The target is a YdhG-like domain-containing protein from Alphaproteobacteria.

Target sequence: MSDKTEYGNLADILAGKSDEHQQICNQLKTMILGIASDAQETVWVKQKIASYGVGPKKLTEHYVYIAPFKNHINLGFYRGALLDDSTGLLEGAGKQMRHMKLRHIDELDNAVIADLIVQAIKERTQALAIK

Starting minibinder sequence: MTEEEFKKFEDDAFDAVKAGDISRLAKALKEALGKDGDKAYEEFLKLPKSNPKEALKIILDIFYDAFEKSSMPEEMREKVFLEIDYNITLLDSN

Modelled complex:
Amino acid sequence: MSDKTEYGNLADILAGKSDEHQQICNQLKTMILGIASDAQETVWVKQKIASYGVGPKKLTEHYVYIAPFKNHINLGFYRGALLDDSTGLLEGAGKQMRHMKLRHIDELDNAVIADLIVQAIKERTQALAIK
Amino acid sequence: MTEEEFKKFEDDAFDAVKAGDISRLAKALKEALGKDGDKAYEEFLKLPKSNPKEALKIILDIFYDAFEKSSMPEEMREKVFLEIDYNITLLDSN
């Protein structure tokens, strides 16, 4: 079946989630677009990921994603291992990918989250710059 | 590795992890490497795998190394690593 039927928007992967979890995801999207108004959003419906990047190549050009799970929301960073996480909020055992788990709206420390997003955008912009 | 081959790997790995089928994941990794995967797959088969988490760690140790040594272009190899990282995250988030 075509991959195009697996694409959508953030609302498509939030169906059935609690109001609070939808609020978390919408606030995270607002923060991402507020920092990078030209971010390119791609939503993988099969994987339930809303992904943001400097260009359309999701794994190559994307820096941050929002993924709802049954009991929490992940704010994920494709190259999170490269970020300066001084407060120790990022988790993950993979080679590069890191995430934080968000369960309640009052867990969102906007300053810390915004700093991580800025770093992730800078990392991808610099890595993709042609010298 | 072509984009079609990457898409097949992506789907196969996702399905294997959702099913908890470590042998199926190892086979998907072997196939993604083509002939570069045969030695890595044989090594995986020889190792004792007493529980699923130990088996996953063995797969990661063997196959990350195999991908790093492969002739696969760096951009594609990075995509494969990110796909593997995503599947690890999926297991950890459940």

All structures and outcomes here are computed predictions for the binding interface, not measurements.

## Trial 1

Problem: Binder Ile88, in helix 5, grazes target Ala93 and Gly94. Is mutating isoleucine 88 to histidine predicted to gain or lose affinity?

Solution: It gains predicted affinity and becomes the baseline. His88 only brushes target Ala93, so contacts do not explain the gain. A more polar side chain may suit this edge of the interface.

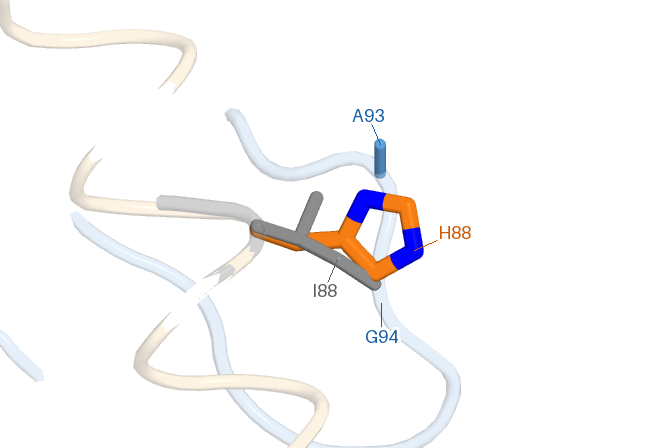
Isoleucine 88 to histidine beside target Ala93 and Gly94, with the old side chain gray, the new one orange and the target blue. Each close-up shows one of several predicted models, with close polar atoms joined by dashes; only those that persist from model to model count as bonds in the text.

## Trial 2

Problem: Binder Leu82, in helix 5, packs against target Leu59, Tyr78, Gln96 and Met97. Does leucine 82 to asparagine do anything to predicted binding?

Solution: Yes, it weakens it greatly, and the baseline stays. No reliable bound arrangement emerges. A small polar amide probably cannot replace leucine among these largely greasy surfaces.

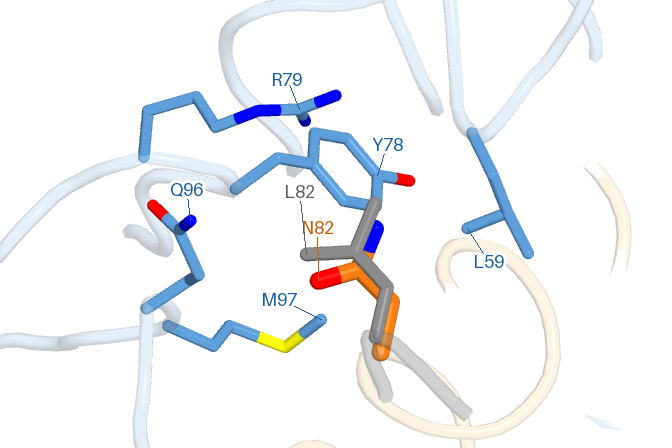
Leucine 82 to asparagine near target Leu59, Tyr78, Gln96 and Met97.

## Trial 3

Problem: In binder helix 5, Lys79 rests on target Leu59 and Thr89 on target His99. Binder Tyr86 lies against target Ile49 and Met97 and hydrogen-bonds to the Gln47 backbone. What do lysine 79 to glutamate, tyrosine 86 to phenylalanine and threonine 89 to valine do to predicted binding?

Solution: They weaken it sharply and are dropped. Glu79 shifts to target Thr60, Phe86 loses the hydrogen bond, and Val89 makes only light contacts. Binder Asp92 also loses a backbone hydrogen bond to target Lys101. No single mutation can be blamed.

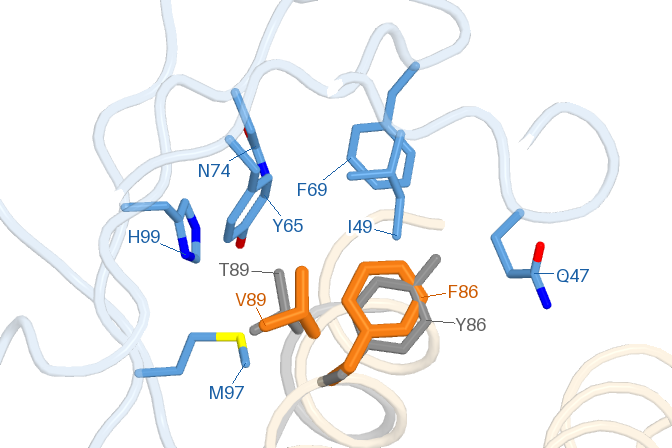
Tyrosine 86 to phenylalanine and threonine 89 to valine near target Ile49, Met97 and His99.

## Trial 4

Problem: Binder Asp61, in helix 4, has no stable target contact, Thr89 rests on target His99, and loop residue Asn94 grazes target Phe69. Are aspartate 61 to asparagine, threonine 89 to valine and asparagine 94 to aspartate likely to reinforce the interaction?

Solution: Yes, it is predicted to be reinforced, giving a new baseline. Asn61 remains out of contact, Val89 brushes target Tyr65, Phe69 and Met97, among others, and Asp94 grazes target Lys70, Asn71 and His72. Binder Tyr86 gains packing on target Tyr65, though it and Ser93 each lose a hydrogen bond. Valine may suit the nonpolar patch, but the credit is shared.

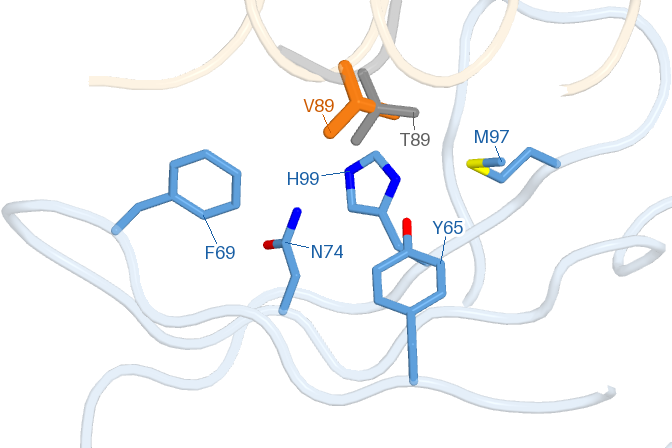
Threonine 89 to valine near target Tyr65, Phe69, Met97 and His99.

## Trial 5

Problem: Binder Lys46, in helix 3, and neighboring Leu47 have no lasting target contact, while Lys79 leans on target Leu59 and Thr60. Are lysine 46 to serine, leucine 47 to lysine and lysine 79 to glutamate likely to make the binder stickier?

Solution: No, it is predicted to be far less sticky, so the baseline stands. Glu79 keeps both partners, and the other two still make no contact. Binder Lys7 loses its salt bridge to target Glu6, and binder Leu82 leaves target Gln96. The cause is unclear, though losing Leu47 might disturb the binder's fold.

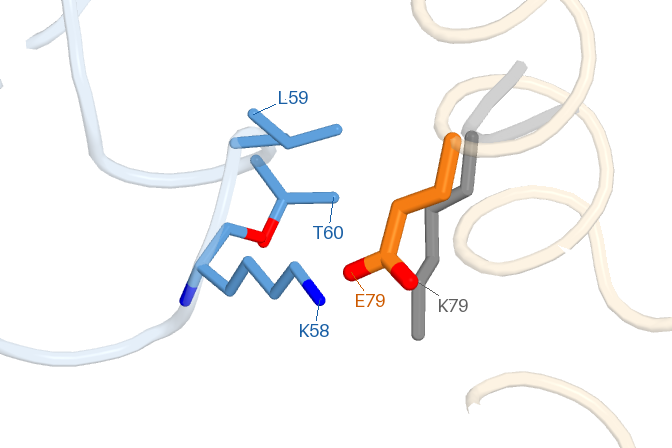
Lysine 79 to glutamate near target Lys58, Leu59 and Thr60.

## Trial 6

Problem: Binder Tyr64, in helix 4, packs against target Lys95, and Glu78, in helix 5, forms a salt bridge with target Arg79. Binder Asp94 skims target Lys70, Asn71 and His72. Say what tyrosine 64 to tryptophan, glutamate 78 to tyrosine and aspartate 94 to tyrosine do to the modelled interaction.

Solution: They loosen it greatly and are discarded. The binder has no dependable placement. Added bulk and two lost negative charges near basic target residues are plausible causes.

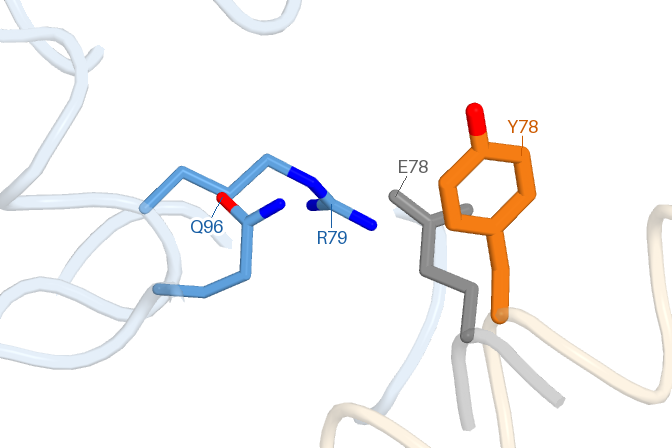
Glutamate 78 to tyrosine near target Arg79 and Gln96.

## Trial 7

Problem: Binder Glu68, in helix 4, pairs with target Lys95. Binder Leu82 contacts target Leu59, Tyr78 and Gln96, and loop residue Ser93 rests on target Phe69. With glutamate 68 to tryptophan, leucine 82 to isoleucine and serine 93 to alanine, does predicted affinity rise or fall?

Solution: It falls steeply, and the baseline stays. Trp68 loses the salt bridge and finds no replacement. Ile82 keeps its partners and adds target Arg79, while Ala93 stays on Phe69. The lost charge pair or isoleucine's different branching may be responsible.

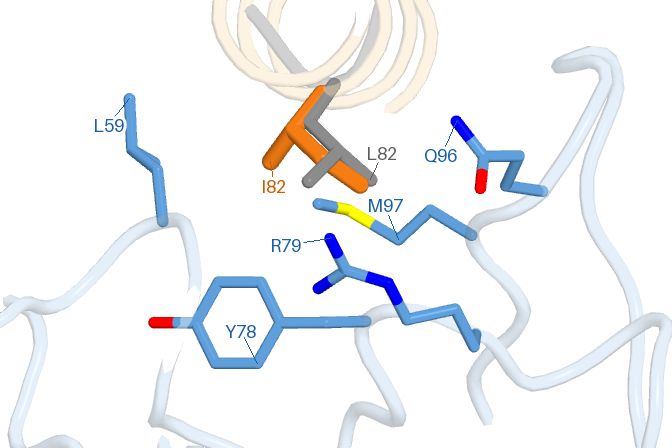
Leucine 82 to isoleucine near target Leu59, Tyr78, Arg79 and Gln96.

## Trial 8

Problem: Binder Asp85, in helix 5, hydrogen-bonds to the backbone of target Lys95, Gln96 and Met97. Binder Glu78 pairs with target Arg79, and Tyr86 packs against target Ile49, Tyr65 and Met97. Do glutamate 78 to tyrosine, aspartate 85 to tyrosine and tyrosine 86 to tryptophan affect predicted binding at all?

Solution: Yes, they weaken it severely and are not kept. No credible complex emerges. Tyrosine probably cannot mimic a compact carboxylate gathering several backbone NH groups, though any of the three could contribute.

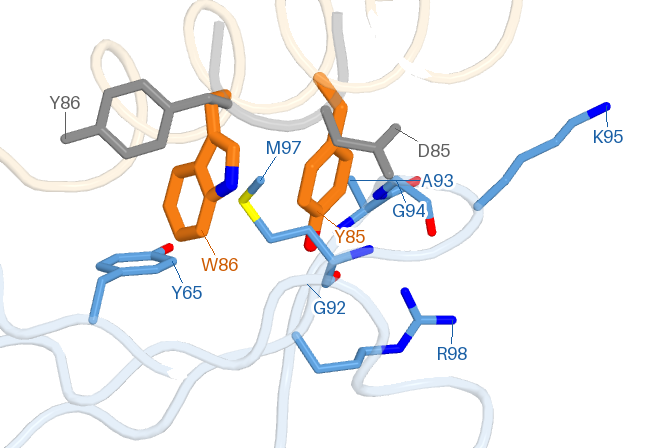
Aspartate 85 to tyrosine and tyrosine 86 to tryptophan, overlaid on the baseline's pose near target Tyr65, Lys95 and Met97.

## Trial 9

Problem: Binder Tyr86 sits against target Ile49, Tyr65 and Met97. What does tyrosine 86 to phenylalanine alone do to predicted binding?

Solution: Nothing notable; it holds about steady, and the baseline is retained. Phe86 keeps target Ile49 and Met97 but loses Tyr65. The ring appears to matter more than its hydroxyl.

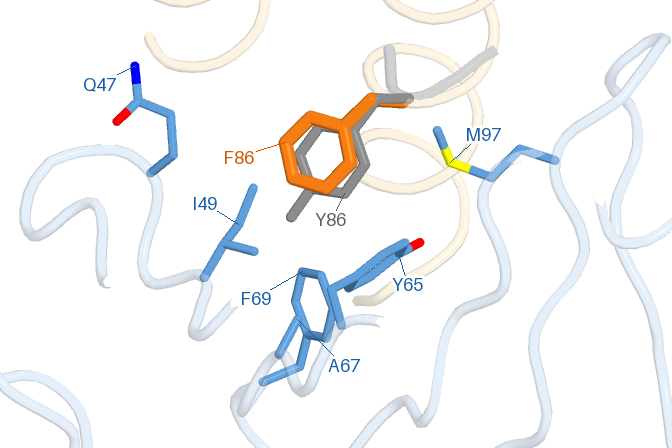
Tyrosine 86 to phenylalanine near target Ile49, Tyr65 and Met97.

## Trial 10

Problem: Binder Lys79 lies along target Leu59 and Thr60. Is lysine 79 to tyrosine likely to reinforce the interaction?

Solution: No, it is predicted to be undermined, so the baseline stays. Tyr79 touches the same two residues, leaving the loss unexplained by contacts. A rigid ring may fit here less well than a flexible chain.

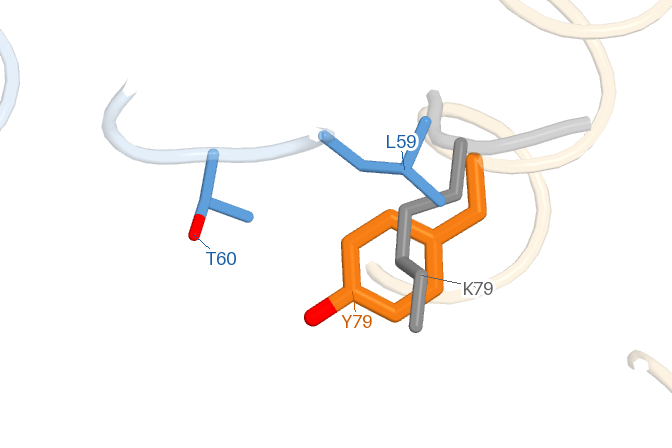
Lysine 79 to tyrosine beside target Leu59 and Thr60.

## Trial 11

Problem: Binder Lys7 and Asp15, in helix 1, form salt bridges with target Glu6 and Lys46 respectively, and binder Glu68 forms one with target Lys95. Should lysine 7 to arginine, aspartate 15 to glutamine and glutamate 68 to tryptophan make the binder stickier?

Solution: No, it is predicted to be much less sticky, and all three are dropped. None of the new residues holds a target contact, even though arginine keeps the positive charge. Losing three salt bridges together probably explains the decline.

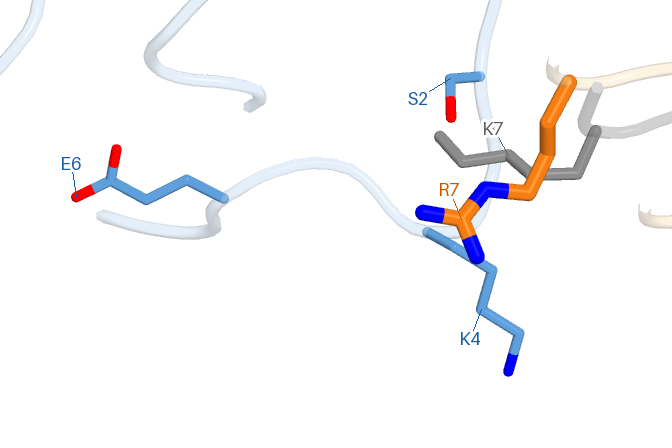
Lysine 7 to arginine near target Ser2, Lys4 and Glu6.

## Trial 12

Problem: In binder helix 5, Lys79 rests on target Leu59 and Thr60, Phe81 grazes target Gln96, and Tyr86 contacts target Ile49, Tyr65 and Met97. Say what lysine 79 to glutamate, phenylalanine 81 to leucine and tyrosine 86 to phenylalanine do to the modelled interaction.

Solution: They tighten it and become the baseline. Glu79 brushes target Lys57, Leu59 and Thr60, Leu81 still grazes Gln96, and Phe86 keeps Ile49 and Met97. Binder Asp11 and Glu75 gain salt bridges to target Lys46 and Lys57, and binder Tyr64 hydrogen-bonds to target Gln96. Phe86 was neutral alone and Glu79 appeared in two losing sets, so the gain probably depends on Leu81 or the combination.

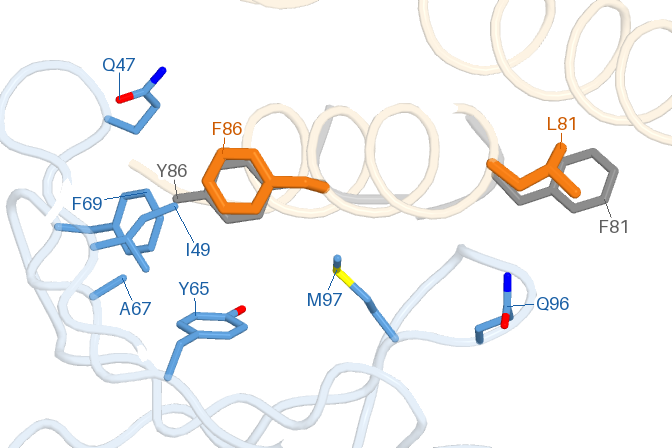
Phenylalanine 81 to leucine and tyrosine 86 to phenylalanine near target Ile49, Gln96 and Met97.

## Trial 13

Problem: Binder Leu33, in helix 2, and loop residue Lys49 have no stable target contact, while Ser93 rests on target Phe69. Do leucine 33 to alanine, lysine 49 to proline and serine 93 to alanine gain or lose predicted affinity?

Solution: They gain it and are carried forward. Ala33 and Pro49 remain out of contact, and Ala93 stays on Phe69. Binder Phe86 now reaches target Gln47, and binder Asp94 pairs with target Arg103. Alanine's methyl may suit the aromatic ring, but the distant mutations could also act through the fold.

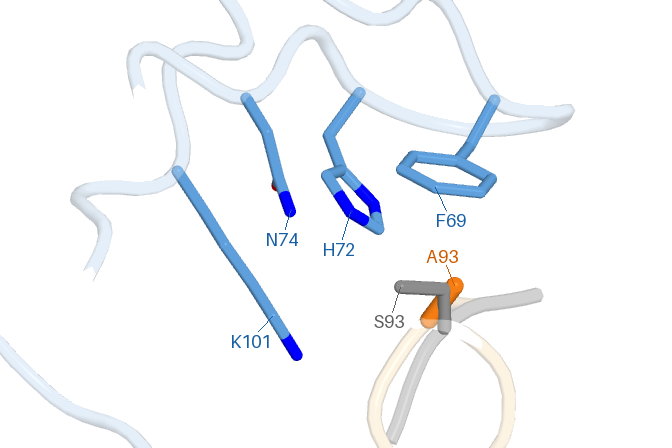
Serine 93 to alanine near target Phe69, His72 and Asn74.

## Trial 14

Problem: Binder Phe14, in helix 1, packs against target Lys46 and Gln47, Glu79 against target Leu59, and Val89 against target Phe69. Do phenylalanine 14 to tyrosine, glutamate 79 to aspartate and valine 89 to leucine do anything to predicted binding?

Solution: Yes, they weaken it greatly, and the baseline stands. Tyr14 adds a hydrogen bond to the target Lys46 backbone, Leu89 adds target Tyr65 and His99, and the shorter Asp79 only skims Leu59. Binder Phe6 loses target Leu59, and binder Glu78 loses its salt bridge to target Lys131. The added bulk may shift the binder, trading away useful contacts.

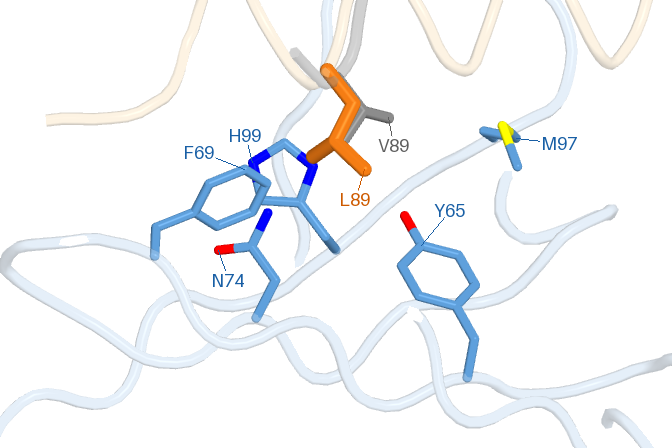
Valine 89 to leucine near target Tyr65, Phe69 and His99.

## Trial 15

Problem: Binder Asp85 grips the backbone of target Lys95 through Met97, and Ala93 rests on target Phe69. Binder Asp94 contacts target Asn71 and His72 and pairs with Arg103. What do aspartate 85 to glutamate, alanine 93 to glycine and aspartate 94 to asparagine do to predicted binding?

Solution: They weaken it and are not kept. Glu85 preserves the backbone hydrogen bonds, but Gly93 hardly reaches Phe69, and Asn94 trades its partners for Phe69. A looser, less charged tail is a plausible cause, although glutamate's extra length could also cost something.

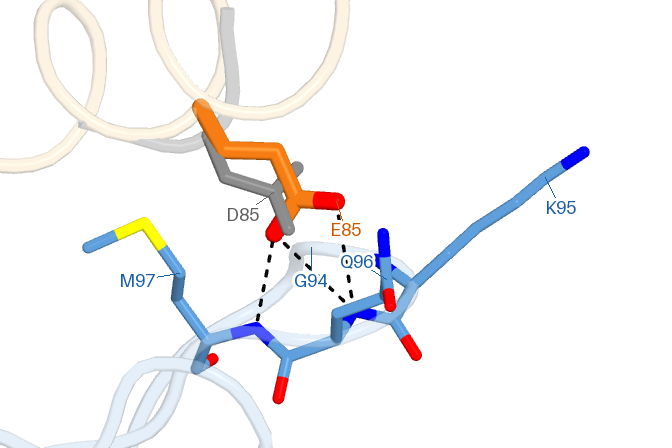
Aspartate 85 to glutamate beside target Gly94, Lys95, Gln96 and Met97.

## Trial 16

Problem: Binder Asp11 and Asp15, in helix 1, both pair with target Lys46, and Leu81 grazes target Gln96. Are aspartate 11 to asparagine, aspartate 15 to glutamate and leucine 81 to glutamine likely to reinforce the interaction?

Solution: No, it is predicted to be badly undermined, so the baseline stays. Both salt bridges vanish, although Glu15 remains acidic, and Gln81 settles on target Lys95. Binder Tyr64 and Leu82 lose their hold on target Gln96. Releasing helix 1 may account for much of the loss.

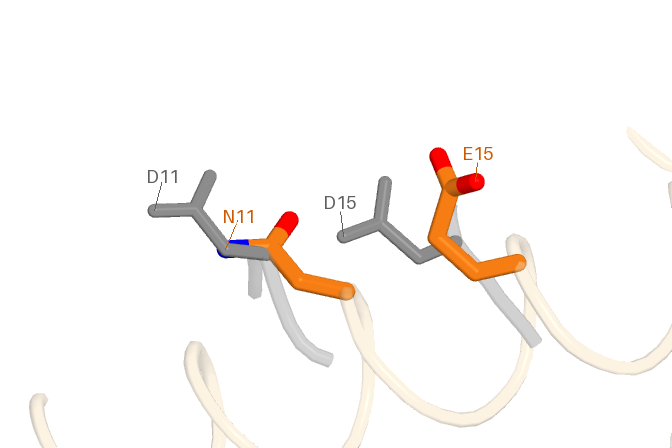
Aspartate 11 to asparagine and aspartate 15 to glutamate, with the old binder overlaid on the new pose and no target residue close enough to draw.

## Trial 17

Problem: Binder Lys57, in helix 4, and Arg77, in helix 5, have no lasting target contact, while Ala93 rests on target Phe69. Should lysine 57 to glutamate, arginine 77 to lysine and alanine 93 to proline make the binder stickier?

Solution: No, it is predicted to be less sticky, and the baseline stays. Glu57 and Lys77 remain out of contact. Pro93 keeps Phe69 and adds a backbone hydrogen bond to target His72, but binder Leu90 leaves target Phe69 and Asp94 loses its salt bridge to target Arg103. Proline's rigidity may redirect the tail.

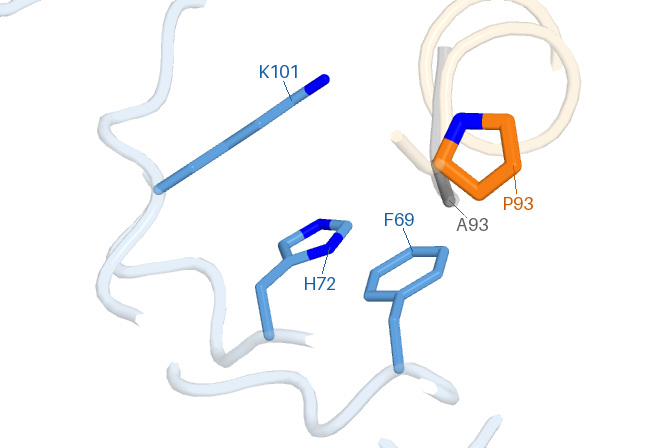
Alanine 93 to proline near target Phe69, His72 and Lys101.

## What the target favors

The best design is the baseline from trial 13, which carries the mutations of trials 1, 4, 12 and 13 and is predicted to bind far better than the start.

Final sequence: MTEEEFKKFEDDAFDAVKAGDISRLAKALKEAAGKDGDKAYEEFLKLPPSNPKEALKIILNIFYDAFEKSSMPEEMREEVLLEIDFNHVLLDAD

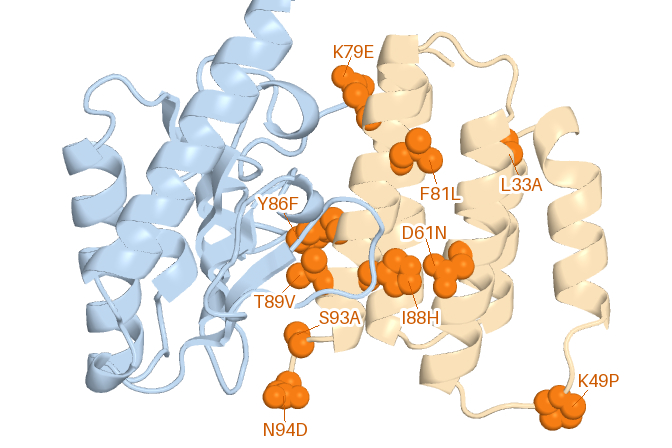
The final complex, with the target pale blue, the binder pale orange and the mutated side chains as orange spheres.

The predictions favor an interface built on binder helix 5. It wants leucine at 82 against target Leu59 and Met97, aspartate at 85 against the backbone of target Lys95 through Met97, and phenylalanine or tyrosine at 86 against target Ile49 and Met97. Histidine is preferred to isoleucine at 88, and nonpolar Val89, Leu90 and Ala93 cover target Phe69.

Around this core, the predictions favor acids facing the target's basic residues: binder Asp11 and Asp15 with target Lys46, Glu75 with target Lys57, Glu78 with target Arg79 and Lys131, and Asp94 with target Arg103.

The clearest things to avoid are asparagine at binder position 82 and tyrosine at 79, each tested alone. Grouped mutations also caution against replacing interface acids with aromatic rings or amides, enlarging Val89, and placing glycine or proline at 93.